Client: Which surface of ureidoglycolate lyase does this nanobody cover?

The target, from Gammaproteobacteria: MEGENGAVGLSIFHNLLPTLMPFKIEMLERHPLGSQSFVPLARQKILIVVALPLDQQHPHEQQISAFISNGQQSIIYHQGVWHHPLITLEANSDFLVIDRIGEGQNCDIYMLSQPVLVVEPCV

The starting nanobody: QVQLVESGGALVQPGGSLRLSCAASGFTVSSADIRWYRQAPGKEREWVAGMFRGSGSTSYEDSVKGRFTISRDDARNTVYLQMNSLKPEDTAVYYCNVFLGQFYWGQGTQVTVSS

The two are predicted to dock like this:
Amino acid sequence: MEGENGAVGLSIFHNLLPTLMPFKIEMLERHPLGSQSFVPLARQKILIVVALPLDQQHPHEQQISAFISNGQQSIIYHQGVWHHPLITLEANSDFLVIDRIGEGQNCDIYMLSQPVLVVEPCV
Amino acid sequence: QVQLVESGGALVQPGGSLRLSCAASGFTVSSADIRWYRQAPGKEREWVAGMFRGSGSTSYEDSVKGRFTISRDDARNTVYLQMNSLKPEDTAVYYCNVFLGQFYWGQGTQVTVSS
């Protein structure tokens, strides 16, 4: 990998519709060149889906975890963490995104060998 | 209503060029990650390229790097895939895709690279 010519970027992530549960996860993504932070703009509830690595190139499909947030915290994915695009439980959810912009490939996509079902968390 | 409509697929000769369009409605392309996938006959759908929200950072699958360029026209709410130096193995139906709480796919546009 060549050196980094990156800068901090700010953008808006928007989800139009709530994700209906149960939901099948079929892919994961990662950003190998920098961390990524999401700051809720209106206390939107979210489901955070991450996976532990199997090796340097692949996530461990049997070690996928889901966490819920009530929208009062910001989230940071460390560099190279496998995750699903942010799942929001409310319509019209907006987040300030803080991540890397610059040269180099900063998104890897992994298609799961079998879908993983995420269920609604207990109250 | 969210819609994605791909267009621009055609029959081209090897070494040729083609530009695909993904016209979006119901959301703003600069606020979402837009991805191109393709599916060749008898094969699984594979990711080709992506453009990320905001600044429009891009990423490409290795076999298309240097030949394909994704771009965005925010005024027309449209994402493009410029495909140069086309090869027979690029023959596929090309789809654009977005996640906005659920995944949305277009109907696809056929690209055929043949003598």

Consultant: It covers strands and loops bearing hydrophobic target residues such as Phe13, Phe23 and Pro85, and polar ones such as Asn15, Glu29 and Gln105. No binder here has been made or tested; structures and outcomes alike are computed. Numbering runs sequentially along each chain, without an antibody scheme. Each variant mutates the incumbent, the best binder so far.

Client: In CDR3, Phe103 rests against target Phe23, Met27 and His84. Would F103G strengthen the grip?

Consultant: No, predicted binding stays roughly where it is. Glycine makes no lasting contact, so the ring seems dispensable here.

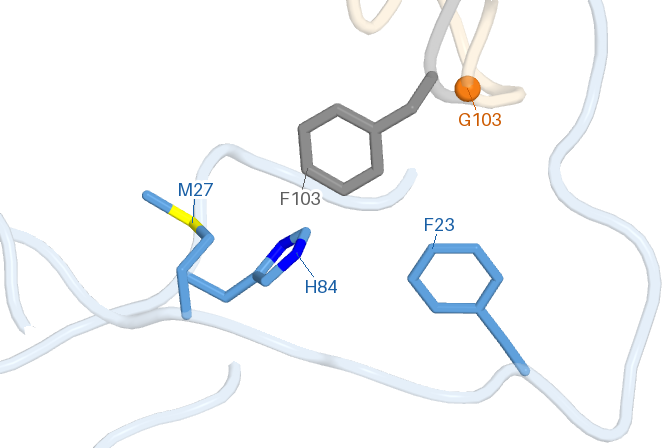
F103G beside target Phe23, Met27 and His84, with the old side chain gray, the new residue orange and the target blue. Throughout, dashed lines are the polar contacts of just the one model drawn; a bond that most other predictions lack is treated as absent in the text.

Client: Binder Ser59 hydrogen-bonds to target Gln105 and Cys107, Phe99 contacts target Phe23, His84, Pro85 and Ile87, and Gly101's backbone bonds to target Asn15 and Thr19. Is S59P+F99N+G101D deleterious?

Consultant: Yes, severely so in the prediction. No reliable binding arrangement emerges. Losing a hydroxyl, an aromatic ring or glycine's flexibility could each contribute.

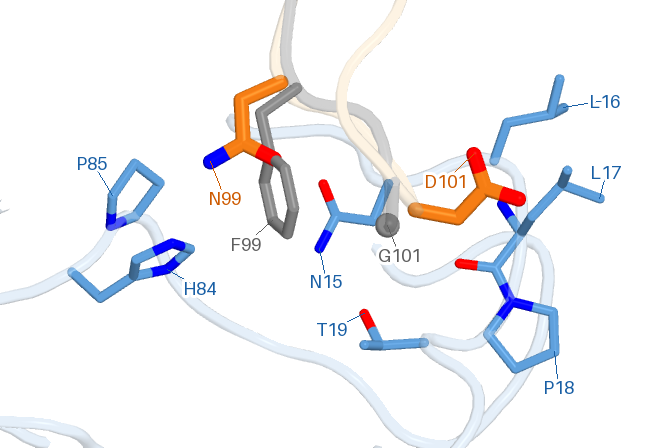
F99N+G101D laid onto the incumbent's pose, near target Asn15, Thr19, His84 and Pro85.

Client: Is F99S+G101P, replacing that same ring and hydrogen-bonding glycine, likely to be harmful?

Consultant: Yes, it is predicted to be very harmful, and the binder's placement is uncertain. Serine probably cannot fill the ring's space, while proline restricts the backbone and lacks an amide hydrogen.

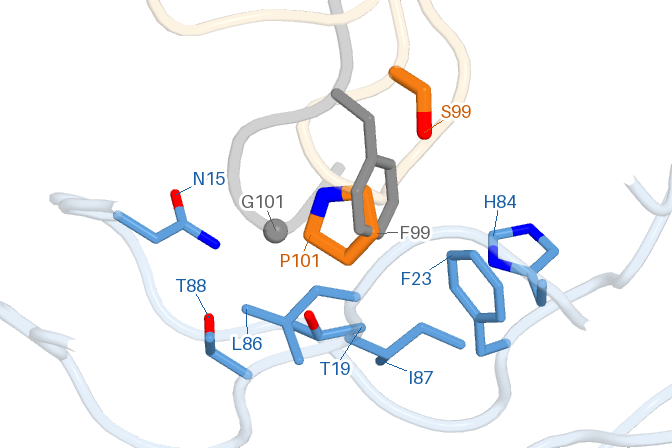
F99S+G101P near target Asn15, Thr19, Phe23 and His84.

Client: In CDR2, Arg53 lies against target Phe13 and Val97, while binder Phe103 covers the target's Met27 patch. Does R53K+F103S bring stronger binding than the incumbent's?

Consultant: No, computed binding weakens. Lys53 keeps only target Phe13, Ser103 has no stable partner, and binder Phe99 loses target Pro85. Since glycine is tolerated at 103, I suspect the lysine, though it is not isolated.

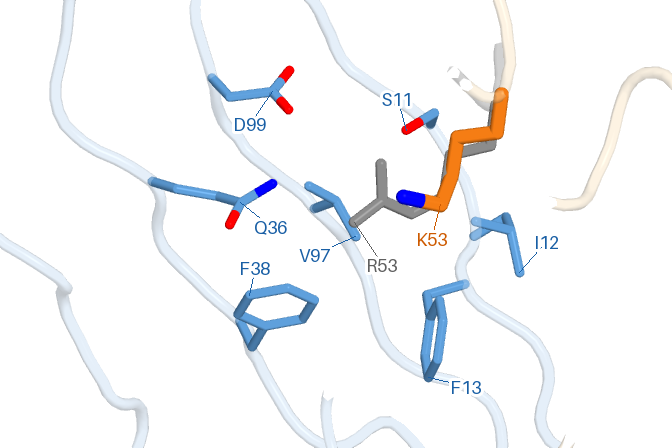
R53K near target Phe13 and Val97.

Client: In CDR1, Arg35 forms a salt bridge with target Glu29; in CDR2, Phe52 touches target Cys107. Does R35D+F52L lose or gain affinity?

Consultant: Neither, as modelled. Asp35 holds no contact, and Leu52 only grazes target His31 and Asn106. The contacts do not explain why these losses cost so little.

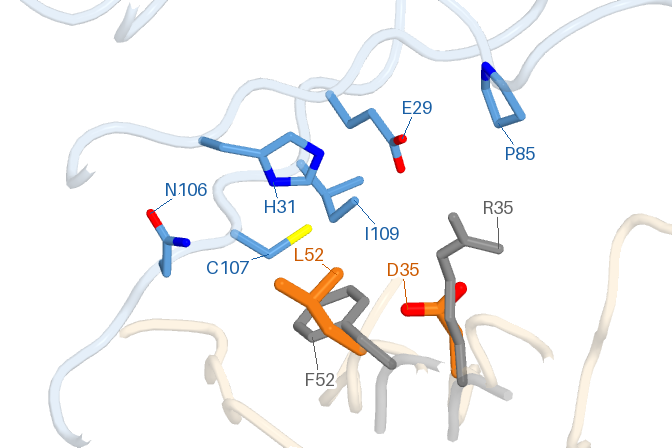
R35D+F52L near target Glu29, His31 and Cys107.

Client: In CDR1, Ser31 brushes target Ile12, Phe13 and His14, while binder Gly101 bonds to target Asn15 and Thr19. Would S31R+G101V strengthen the grip?

Consultant: No, the predicted grip weakens greatly, with no dependable pose. Branched valine may distort the CDR3 backbone, but the arginine could share the blame.

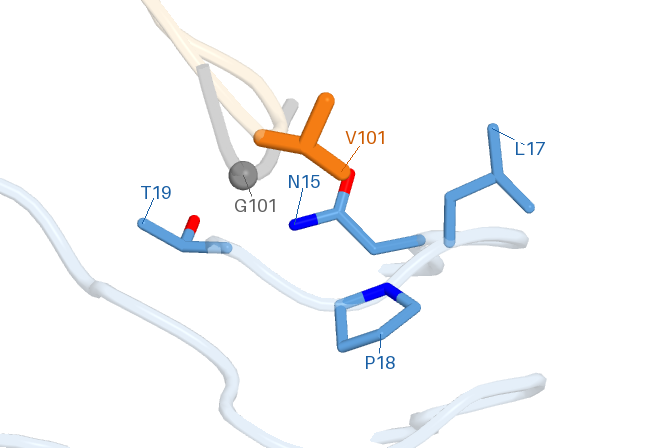
G101V near target Asn15, Leu17, Pro18 and Thr19.

Client: In CDR2, Ser55 sits against target Ile101. Is S55D+G101A, which also replaces the glycine bonded to target Asn15 and Thr19, deleterious?

Consultant: Yes, it is predicted to be deleterious, and the new contacts are unresolved. A charge beside isoleucine may be costly, or the added methyl may crowd the loop.

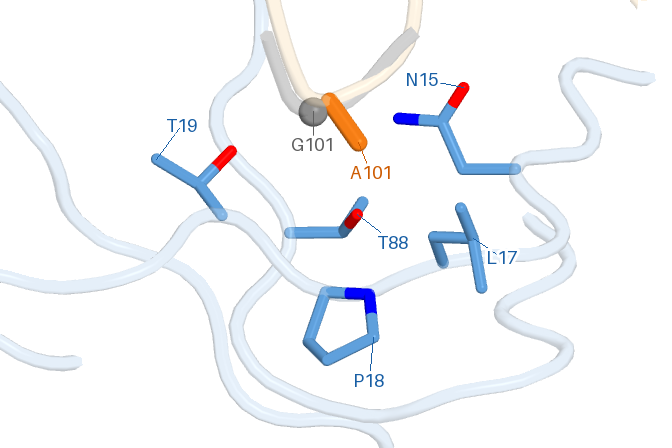
G101A near target Asn15, Leu17, Thr19 and Thr88.

Client: Binder Tyr104 skims target Leu17, Phe99 lies by target Pro85, and Gly101 bonds to target Thr19. Is F99I+G101W+Y104L likely to be harmful?

Consultant: Yes, a large loss is expected. No trustworthy pose remains; bulky tryptophan and the removal of two other aromatic side chains may reshape CDR3.

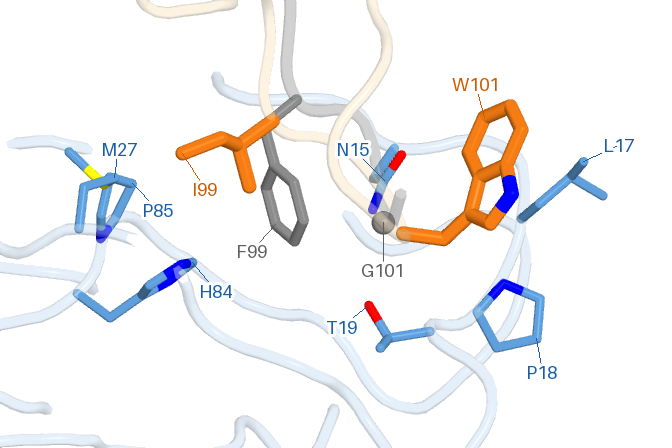
F99I+G101W near target Leu17, Thr19, His84 and Pro85.

Client: In CDR1, Gly26 has no regular target contact. Binder Ser59 bonds to target Gln105 and Cys107, and Phe99 meets the target's His84 loop. Does G26M+S59I+F99Y bring stronger binding?

Consultant: No, modelled binding weakens sharply, without a settled pose. Isoleucine cannot reproduce serine's side-chain hydrogen bonds, one possible cause among three mutations.

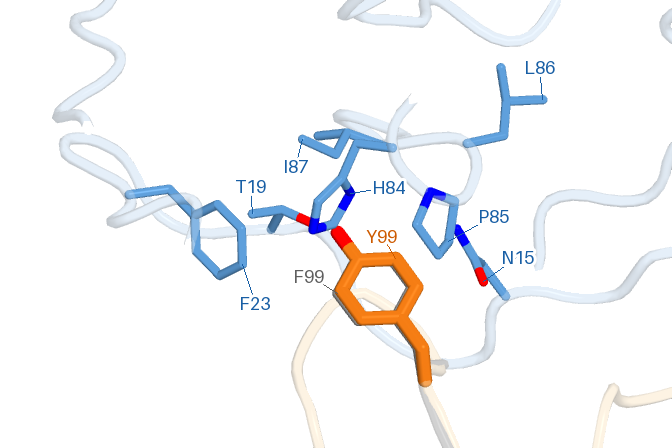
F99Y laid onto the incumbent's pose, near target Phe23, His84, Pro85 and Leu86.

Client: Does G101A alone, at the glycine bonded to target Asn15 and Thr19, lose or gain affinity?

Consultant: Neither gain nor loss is predicted. Ala101 keeps the bond to target Thr19 and nestles against Leu17 and Pro18. However, binder Leu100 loses its backbone bonds to target Leu16 and Leu17, and binder Gln102 leaves that Leu17. The changes seem to cancel, which points toward S55D in the earlier pair.

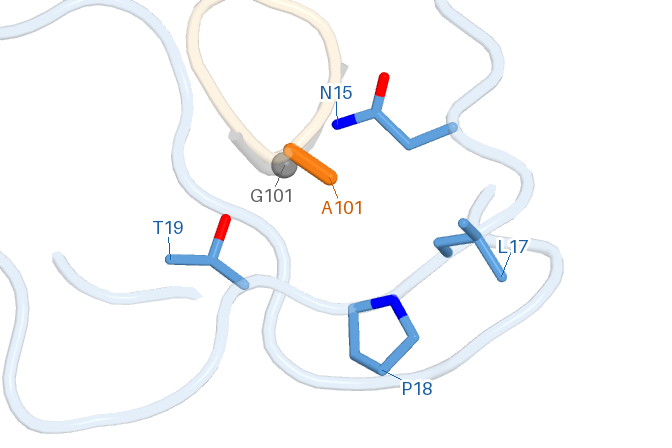
G101A near target Asn15, Leu17, Pro18 and Thr19.

Client: The incumbent is still the starting nanobody, with Gly26 free, Phe52 on target Cys107 and Gly101 bonded as before. Would G26H+F52Y+G101A strengthen the grip?

Consultant: No, computed binding stays about level. His26 finds no partner, while Tyr52 adds packing and a hydrogen bond with target His31. Ala101 again touches target Leu17 as its neighbours lose contacts. The extra bond apparently is not enough here.

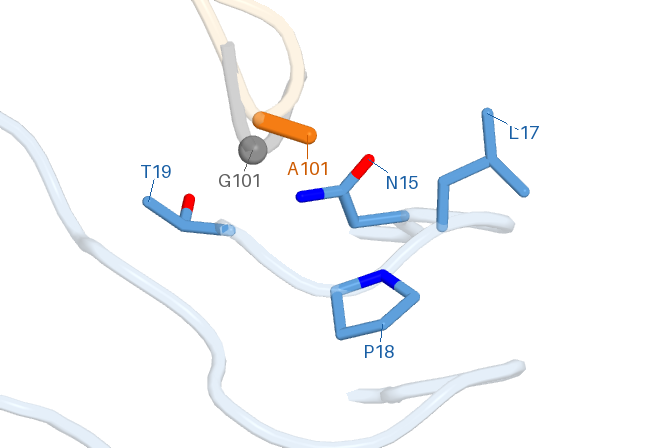
G101A beside target Asn15, Leu17, Pro18 and Thr19.

Client: Binder Phe52 touches target Cys107, and Phe99 touches target Phe23, His84, Pro85 and Ile87. Is F52Y+F99Y deleterious?

Consultant: No, it is predicted to be highly advantageous and becomes the incumbent. Tyr52 hydrogen-bonds to target His31 and Gln36 and lies against Phe13 and Cys107. Tyr99 keeps target His84 and Pro85 and bonds to the Leu86 backbone. Binder Arg53 gains bonds to target His14 and Asn15, while Gly101 releases that asparagine.

The hydroxyls probably satisfy polar groups while the rings preserve packing. Neither mutation is isolated, but the earlier loss with F99Y now seems due to its companions.

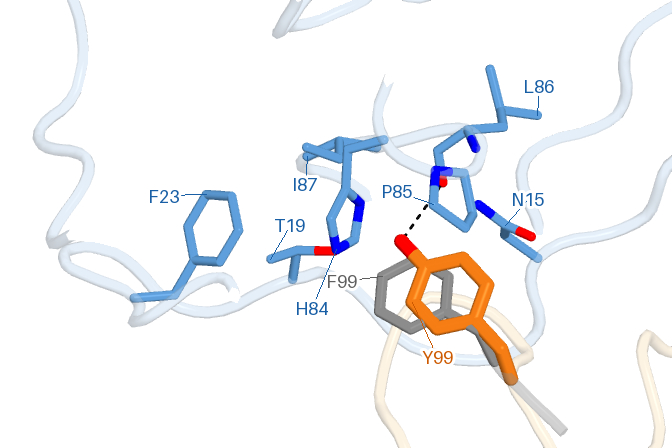
F99Y near target His84, Pro85 and Leu86.

Client: In this incumbent, Ser31 only brushes target His14. Is S31Q likely to be harmful?

Consultant: No, it is predicted to be beneficial and is carried forward. Gln31 still just grazes target His14, while binder Tyr60 gains a backbone bond to target Gln105. The local contacts do not explain the improvement.

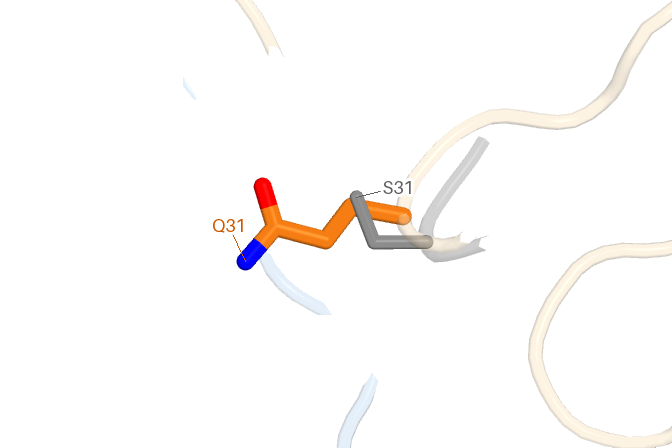
S31Q, with no target residue close enough to be drawn.

Client: In CDR1, Asp33 sits near the like-charged target Glu29. Binder Leu100 pairs backbones with target Leu16 and Leu17, and Gly101 bonds to target Thr19. Does D33H+L100A+G101S bring stronger binding?

Consultant: Yes, stronger binding is predicted, making this the incumbent. His33 lightly touches target Phe13 and Pro85, and binder Tyr52 now also bonds to target Glu29. Ala100's backbone bonds to target Asn15. Ser101 keeps target Thr19 and bonds to the Leu17 backbone, although binder Gln102 loses its contacts. Relieved repulsion and a refitted CDR3 may both help; their shares are unknown.

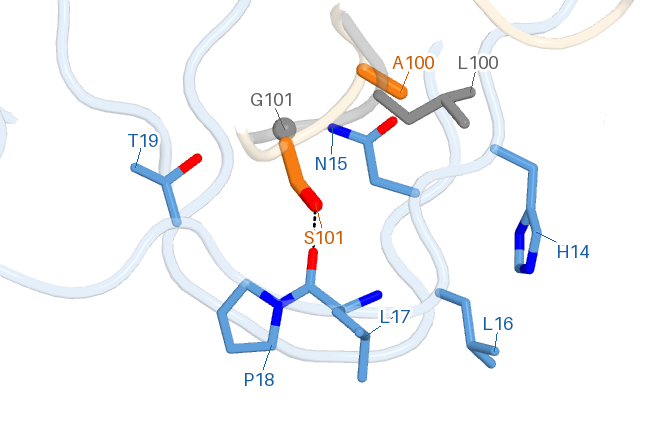
L100A+G101S near target Asn15, Leu16, Leu17 and Thr19.

Client: Binder Ala100 holds target Asn15 through its backbone. Does A100Y lose or gain affinity?

Consultant: It loses predicted affinity. Tyr100 leans on target Asn15 and bonds to the backbones of His14 and Leu16, but the original backbone bond disappears, as does binder Tyr52's packing against target Glu29. The larger residue may shift the binder unfavorably.

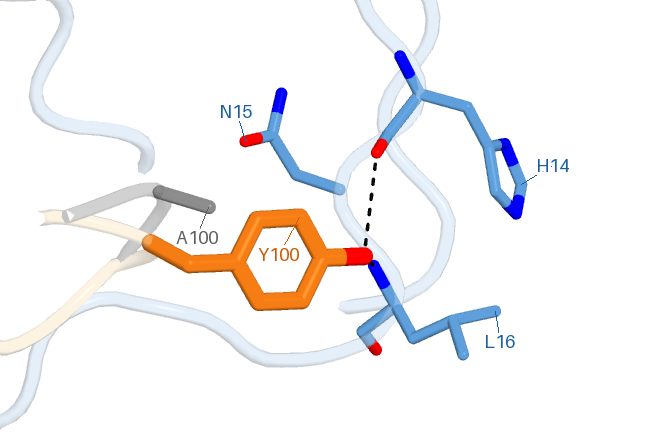
A100Y near target His14, Asn15 and Leu16.

Client: Binder Arg53 engages target Phe13, His14 and Asn15, Ser55 skims target Ser11 and Ile101, and Tyr99 holds the target's His84 loop. Would R53N+S55L+Y99L strengthen the grip?

Consultant: No, the modelled grip is far weaker, with no reliable placement. Asparagine lacks arginine's reach and leucine lacks tyrosine's ring and hydroxyl, so two anchors may fail together. Leu55 could also contribute.

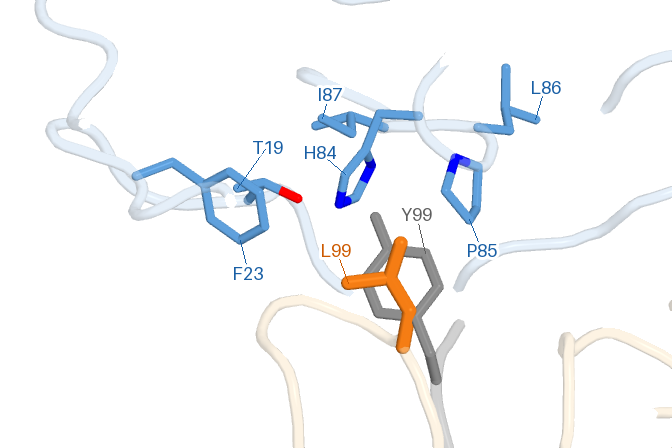
Y99L near target His84, Pro85 and Leu86.

Client: Which design is best overall?

Consultant: The one carrying S31Q+D33H+F52Y+F99Y+L100A+G101S. It has a confidently modelled interface and is predicted to bind far better than the start.

Its sequence: QVQLVESGGALVQPGGSLRLSCAASGFTVSQAHIRWYRQAPGKEREWVAGMYRGSGSTSYEDSVKGRFTISRDDARNTVYLQMNSLKPEDTAVYYCNVYASQFYWGQGTQVTVSS

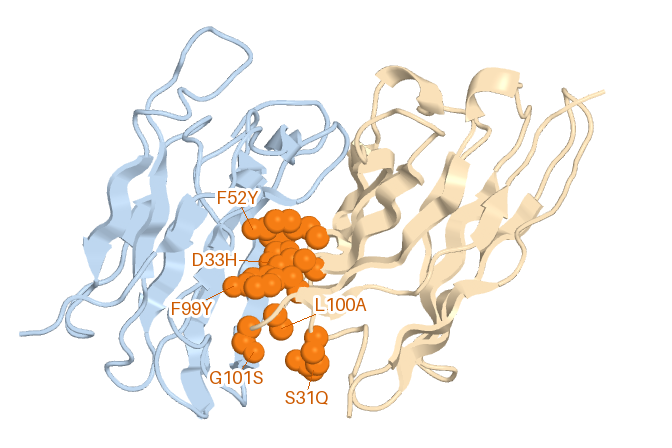
The final complex, with the target pale blue, the binder pale orange and side chains that differ from the start as orange spheres.

Client: What does this target want from a binder?

Consultant: The predictions favor tyrosines together at binder positions 52 and 99, combining ring packing with hydrogen bonds: one to target Glu29, His31 and Gln36, the other to the target's Leu86 backbone. They favor small residues at 100 and 101 along the target's Asn15 to Thr19 stretch, accompanied by histidine replacing the acid at 33, and glutamine at 31 for unclear reasons.

They also support keeping binder Arg53 against target Phe13, and Ser59 by target Cys107, although these change only in combinations. Framework Tyr37 and Trp47 cover target Met111 and Ile109 but are never varied. Binder Arg35 and Phe103 look replaceable, at least in the starting design.

Avoid tyrosine at 100. More tentatively, since the evidence comes from combined mutations, avoid nonaromatic residues at 99, an acid at 55, and proline or bulky, branched or acidic residues at 101.